# Tuning a minibinder against methyltransferase H

The target was ribosomal RNA large subunit methyltransferase H, a bacterial enzyme. Its binding site spanned several helices and the loops beside them, mixing nonpolar patches with charged side chains.

Target sequence: MRFEIIYPGKTKEDYLARGVDDFAQRLSRYIDLELKALKAPRPGKGDDEARLIREEGRLLLSRIPDDTLVVALDPGGRLLSSPELADLLGNWQEQGRSRLVFVLGGPLGLSAEVLSRADFTLSLSPMTFTHEMARLLLLEQLYRAWSIRLGTGYHK

Starting 63-residue minibinder: MLKELTPRQQKIKFERQERLIEVVKEIVEKGMSKEEAEEKFRQYDEYAERLEEYLRTGKPPKR

Structure prediction before any mutation:
């Protein structure tokens, strides 16, 4: 199964970019993973936030093939333990799913269109983190989940 | 299967996430070498495993 993580804009905070790169490299030893920072729409003078959210959503959706399993990250989603996330991922692999895309929003969050397309909506925390922090936290959670699936020392 | 996390479990998950943010900030702010950063991440991994075991067993980490 191929995993993709897509989001609008590069990770600008240097420490977050460093952490994202580290956990992505660790995770890539176990799975076929690609991170895609899409070119975010730029706000113009007087831009309505709702319009920017919709434009970001359509950009994200344009990069998702129709037969792709979609996980959206949103504060209103399901808050899972590491074993629960591991079970969810394992079940999708056992179903023979070929591609899974995790979709993260920009500073304004995900559009309703993206949330409607999602097959599952995941929450990382009961507390609010920045959109760039969410990128790091997702990768760490995936690394944790994969370590559980493979028994690589986290559950000796 | 998919169970809601208890408030205690949510707090533990959040504390781990805060620690990760602090670790990556420290690595960059102190200009750590590759080897120093790897050791910091290993220490974080051990901490995270103790918290996951705590969530699983209900027993506080021994250390």

All structures and outcomes here were computational predictions, and none came from an assay. Each variant was built on the current lead, initially the starting design, and compared with it. Substitutions always refer to the binder.

## Helix 1 and the N-terminal loop

Q17E with I21V yielded a far looser predicted binder, with no reliable pose. Q17 had hydrogen-bonded to target S125 and the L124 backbone while lying against F129 and L137, and I21 had touched target M133. Placing a charge in these greasy surroundings may have been costly, as may shortening I21.

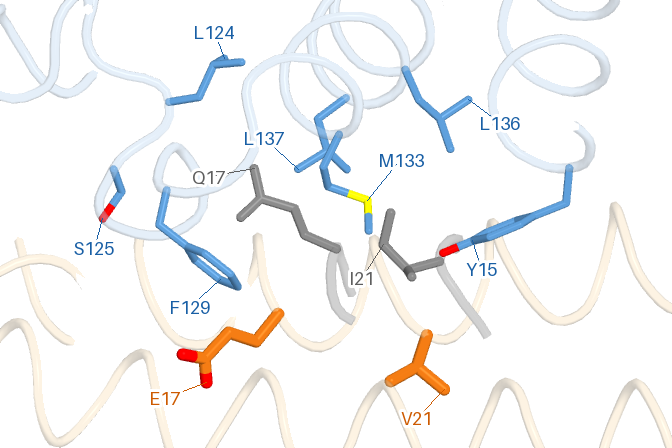
Q17E and I21V near target L124, S125, F129 and M133, with old side chains gray, new ones orange and target residues blue. These views use one predicted model apiece and draw its polar contacts as dashes; the discussion ignores those that don't recur across predictions.

I'd call L2P with F14E a heavy loser for predicted binding, and its placement was uncertain. L2 had made a backbone hydrogen bond to target R78, and F14 had covered target M127 and F129. Proline cannot donate a backbone hydrogen bond and glutamate suits nonpolar surfaces poorly, so either could have been responsible.

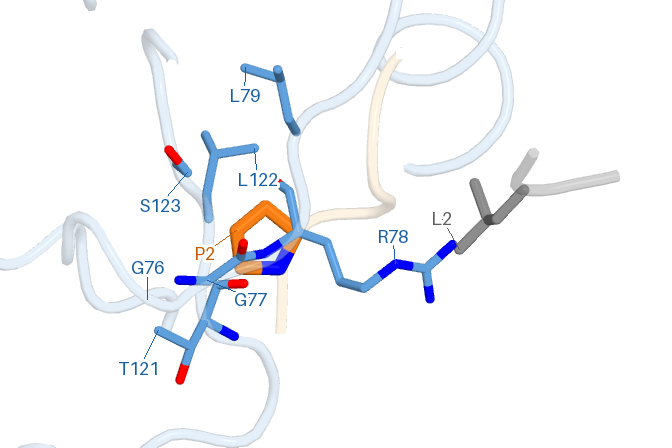
L2P near target R78 and L79, overlaid on the earlier pose.

## The polar patch around target R144

Predicted affinity increased after R16Y with E49D, and this variant became the lead. R16 had formed a salt bridge with target E140 but sat near the like charge of R144, whereas Y16 hydrogen-bonded to target S82 and Q141. D49 traded contacts with target Y154 and H155 for a salt bridge to R144. Together they plausibly replaced repulsion with attraction. Binder E38 also gained a salt bridge to target R26.

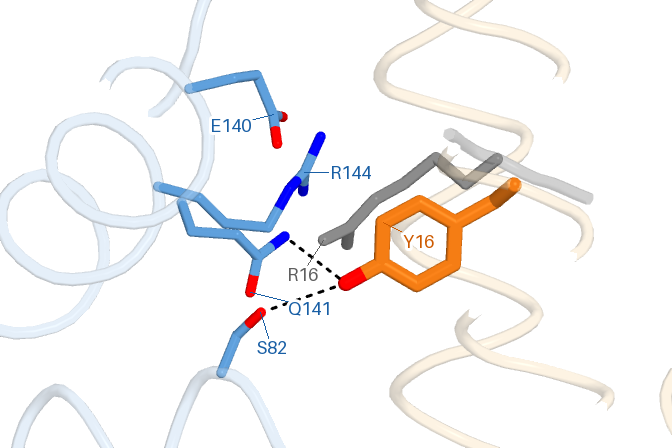
R16Y with target S82, E140, Q141 and R144.

## The surface around target F129

The computed outcome of F14H with L55I was positive for binding, and both were carried forward. H14 kept phenylalanine's contacts with target M127 and F129 and added a hydrogen bond to S125. Position 55 only grazed target S81 with either side chain. A ring that could also hydrogen-bond seemed the likelier contributor, though it was not tested alone.

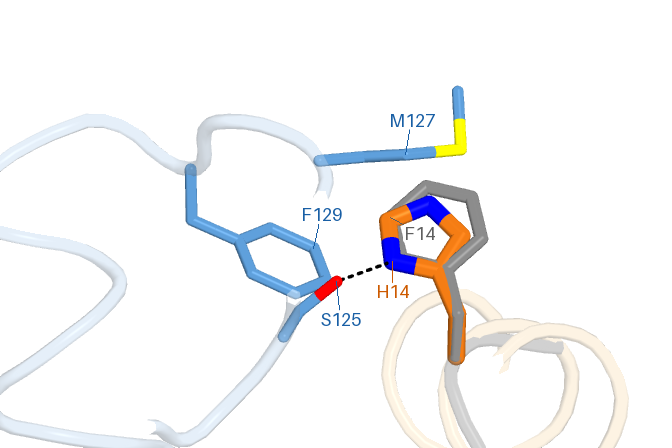
F14H with target S125, M127 and F129.

E4Y with Q17D produced a much weaker predicted binder that could not be placed reliably. E4 had merely brushed target R78 and L79, so suspicion fell more on aspartate, which would bring a short, charged side chain to target F129 and L137.

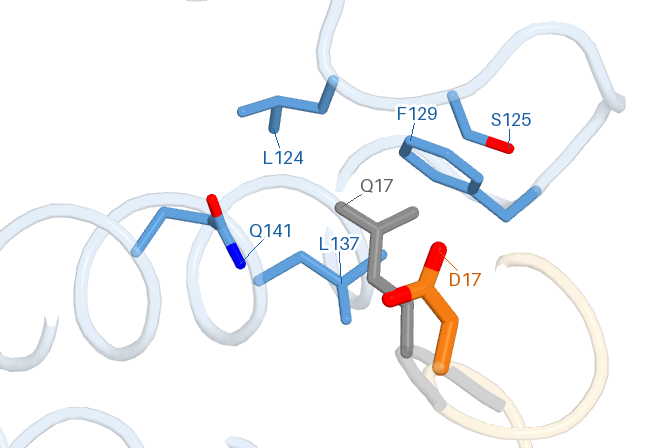
Q17D near target L124, F129 and L137.

I'd count Q17E with E52K as a major loss in predicted binding, again without a dependable pose. E52 had hydrogen-bonded to target S82, and lysine reversed its charge. Position 17 had now turned acidic in several failing variants, which suggested, without isolating the effect, that its pocket disfavored negative charge.

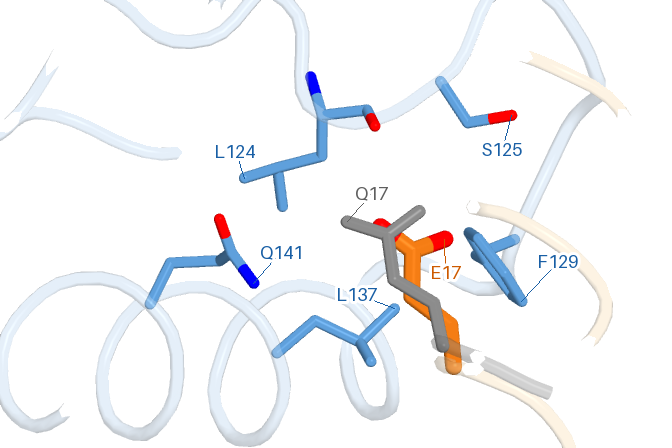
Q17E near target L124, F129 and L137, overlaid on the earlier pose.

## The target's S81 region and central helices

Modelled affinity fell sharply after E4D with E52D. D4 gained a salt bridge to target R78. D52 still hydrogen-bonded to target S82 and now reached P83 and R144, but it lost S81 and the S82 backbone, while binder K13 lost its own bond to S82. The new salt bridges apparently did not compensate for disturbing this network.

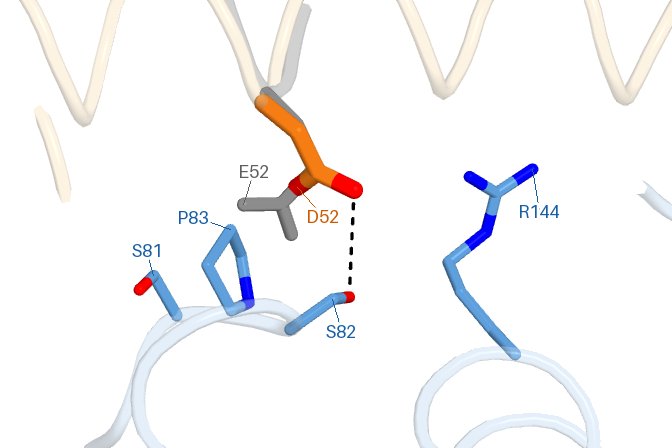
E52D with target S81, S82, P83 and R144.

L5E with L20Q computed as strongly negative for binding, leaving the pose unresolved. L5 had rested on target L79, L80 and S81, and L20 on target F23 and E140. Both substitutions made a leucine polar, probably sacrificing nonpolar packing.

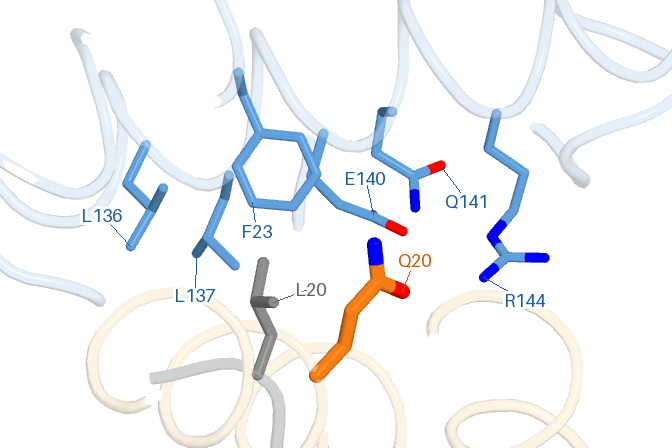
L20Q near target F23, L136 and E140, overlaid on the earlier pose.

L20P with D49A gave a far looser predicted binder with no trustworthy placement. Proline likely distorted helix 1 where it met target F23, and alanine could not maintain D49's salt bridge to target R144.

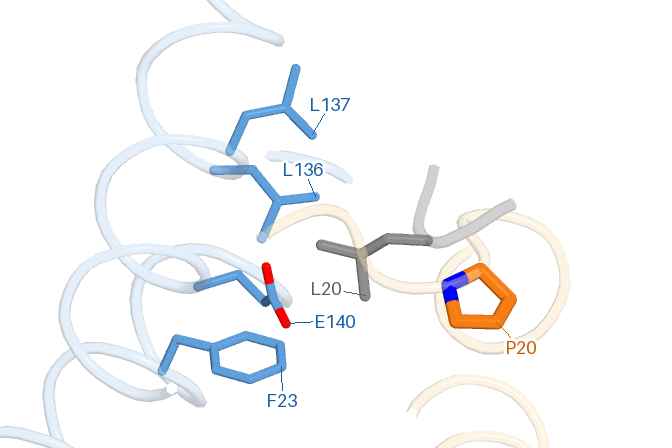
L20P near target F23, L137 and E140, overlaid on the earlier pose.

## The flanks of the two binder helices

I'd call E18S with I55L a big loser in the predictions. E18 had leaned against target F129, which the shorter serine scarcely reached, and L55 made no consistent target contact. Binder K13 also lost its bond to target S82, and binder Y44 its bond to target E140. The small local changes did not readily explain so large a drop.

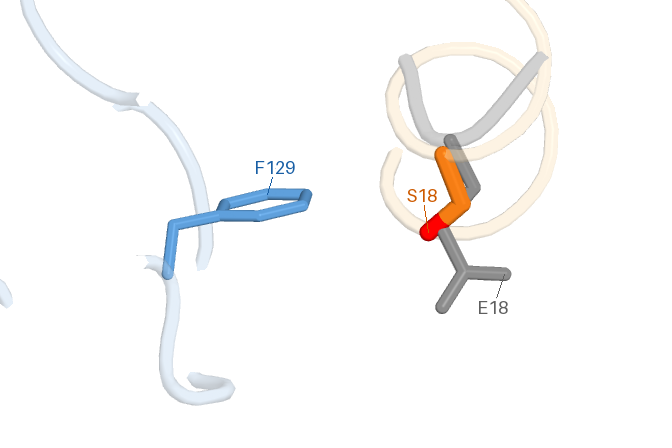
E18S beside target F129.

Expected affinity decreased greatly following Q17V with K25E, and no convincing pose emerged. Valine could not reproduce Q17's hydrogen bond to the target L124 backbone and may have been too short to fill the pocket. K25E meanwhile reversed the charge of a side chain lying along target Y15.

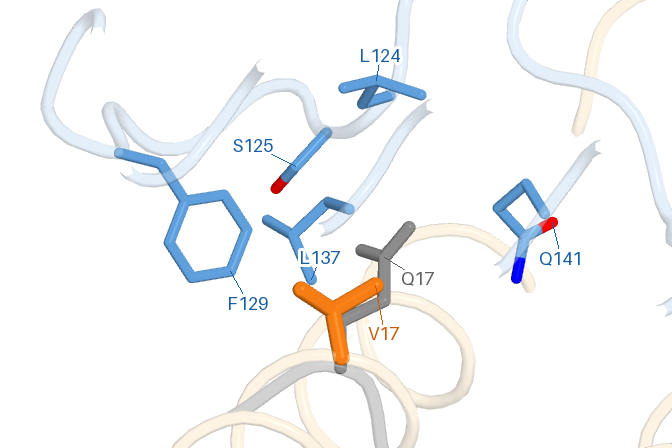
Q17V near target L124, F129 and L137, overlaid on the earlier pose.

The calculation for V28I with D45N was strongly negative for binding, and the binder adopted a different pose. V28 had touched target Y15 and R18, but I28 landed on M127, F129 and M133. N45 lay against target Y15, far from D45's former partners R144 and Y154. Losing the salt bridge to R144 may have helped dislodge the binder.

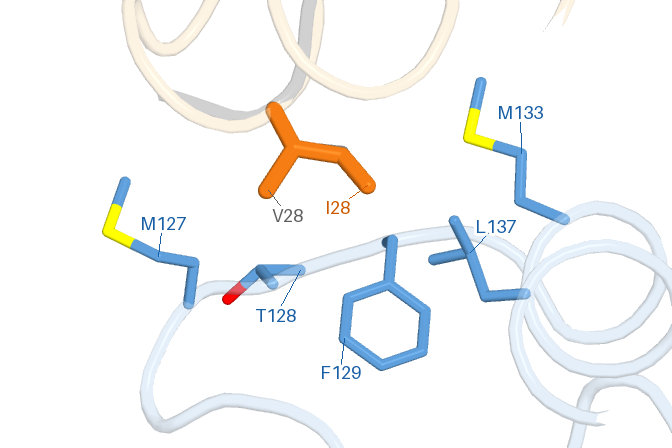
V28I near target M127, F129 and M133, with the old binder overlaid on the new pose.

V24F with E52Q yielded a much looser modelled binder. F24 retained valine's contacts with target Y15 and L136 and added G19 and F23. Q52 still hydrogen-bonded to target S82 but lost its backbone and S81. Binder K13 lost its bond to target S82, and binder E38 its salt bridge to target R26. The larger ring may have nudged the binder out of register.

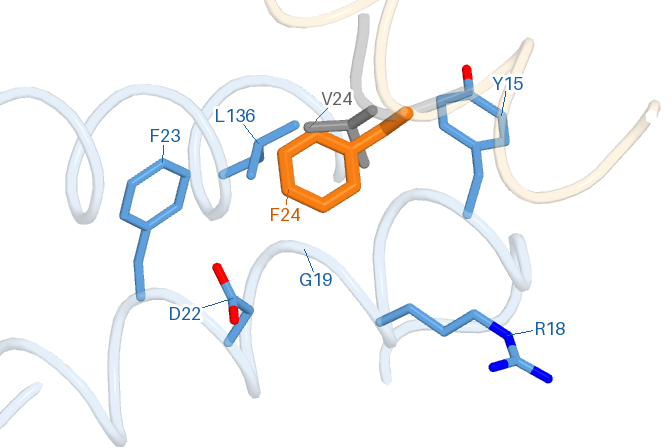
V24F with target Y15, G19, F23 and L136.

I'd judge K25N with D45W a severe setback for predicted binding. N25 still touched target Y15. W45 lay against target Y143 and Y154 but gave up the salt bridge to R144. As with asparagine, the result suggested that position 45 benefited from its negative charge.

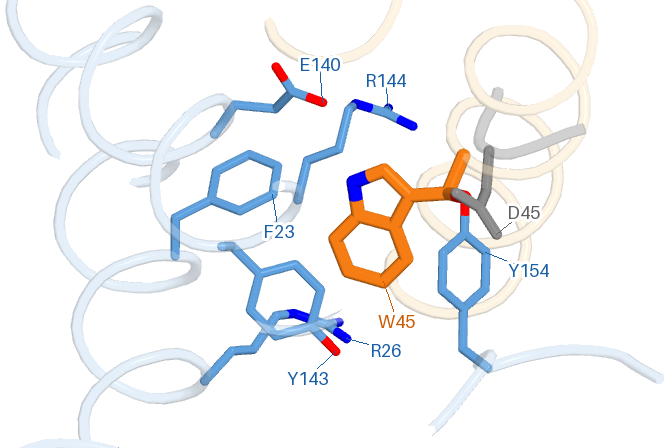
D45W with target Y143, R144 and Y154.

## The target loops around L80 and L124

Predicted affinity dropped steeply after L2H with K13R. L2 had nestled against target L80 and F120, whereas H2 only skimmed R78, E84 and D87. R13 kept lysine's bond to the target L80 backbone but lost those to S82 and Q141, and binder Y16 also lost S82. Arginine's broader tip perhaps fitted this polar niche poorly, although the lost leucine packing could have mattered as much.

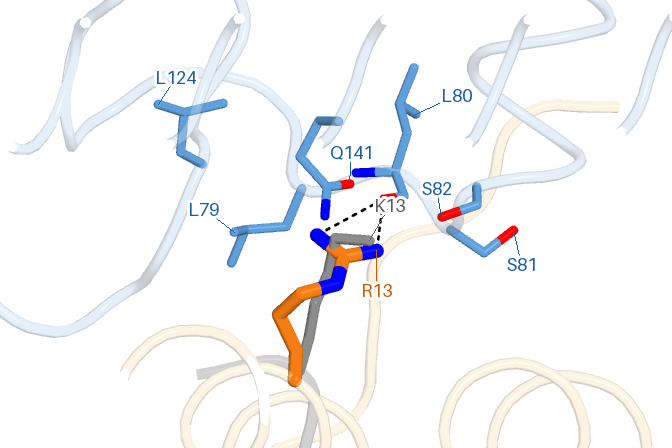
K13R with target L80, S82 and Q141.

Q17Y with L20R computed as very unfavorable for binding and had no credible pose. Tyrosine may have overfilled the space by target F129 and L137, while arginine put a charge where leucine had covered target F23.

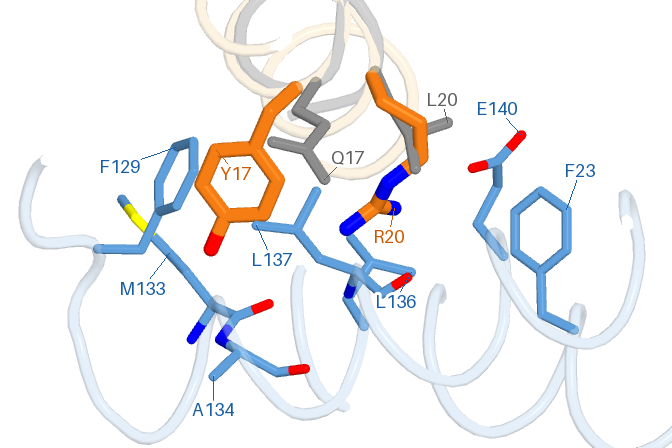
Q17Y and L20R near target F23, F129 and L137, overlaid on the earlier pose.

K3R with Q17L yielded a tighter predicted binder, which became the lead. Position 3 stayed at the fringe, making only glancing contacts. L17 gave up the hydrogen bond to the target L124 backbone and fitted against L124, F129, L137 and Q141. Leucine plausibly supplied nonpolar bulk of a suitable size, between valine and tyrosine, though it was not tested without K3R. Elsewhere, binder D45 gained a bond to the target Y154 backbone, and binder Y44 lost target E140.

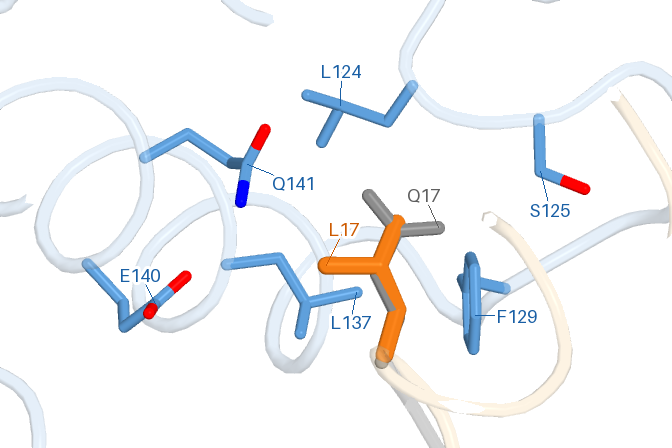
Q17L with target L124, F129, L137 and Q141.

I'd call Q9E with E18M about neutral for predicted binding, so the lead was unchanged. Position 9 had no persistent target contact either way, and M18 leaned on target F129 as glutamate had. Reach may have mattered more than charge at position 18.

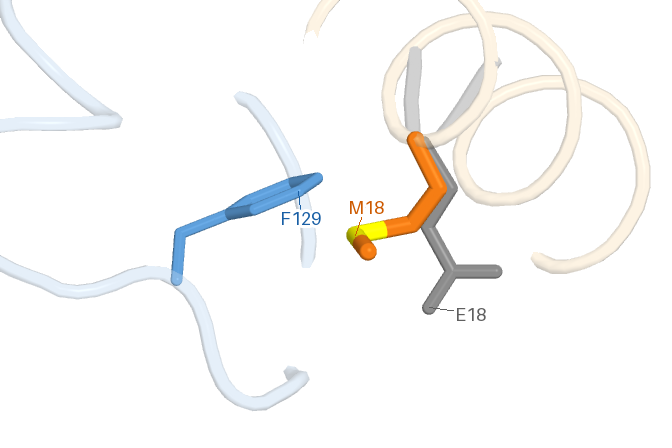
E18M beside target F129.

## What this target wants from a binder

The best design carried K3R, F14H, R16Y, Q17L, E49D and L55I. It was predicted to bind far better than the start, with a confidently modelled interface.

Final sequence: MLRELTPRQQKIKHEYLERLIEVVKEIVEKGMSKEEAEEKFRQYDEYADRLEEYIRTGKPPKR

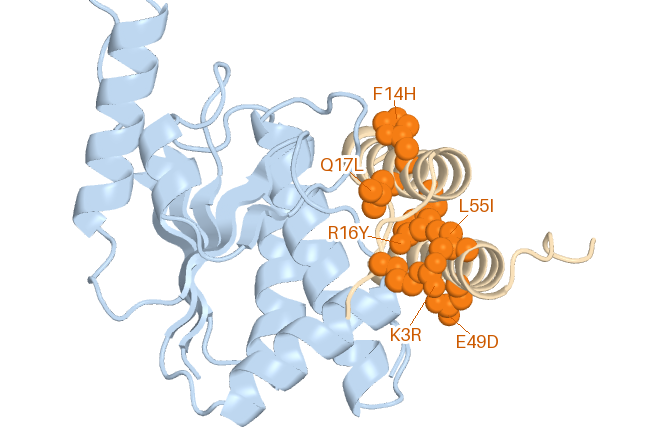
The final complex, with the target pale blue, the binder pale orange and side chains differing from the start as orange spheres.

Because substitutions came in pairs, preferences at single positions remained inferences. The predictions favored medium-sized aliphatic side chains along helix 1, with L17 against target F129 and L137, L20 against F23, and I21, V24 and V28 around Y15. Binder L2 and L5 added nonpolar contacts from the N-terminal loop.

Around that core, they favored well-placed polar groups: binder H14 bonding to target S125, binder K13 and Y16 to target Q141, and binder Y16 and E52 to target S82. Target R144 was best served by the acidic binder residues D45 and D49.

The predictions argued against charged, undersized or bulky residues at binder position 17, polar residues or proline at 20, and removing the acids at 45 or 49. Even the conservative K13R and E52D appeared in much poorer variants, and extra contacts did not reliably improve predicted binding when existing hydrogen bonds were lost.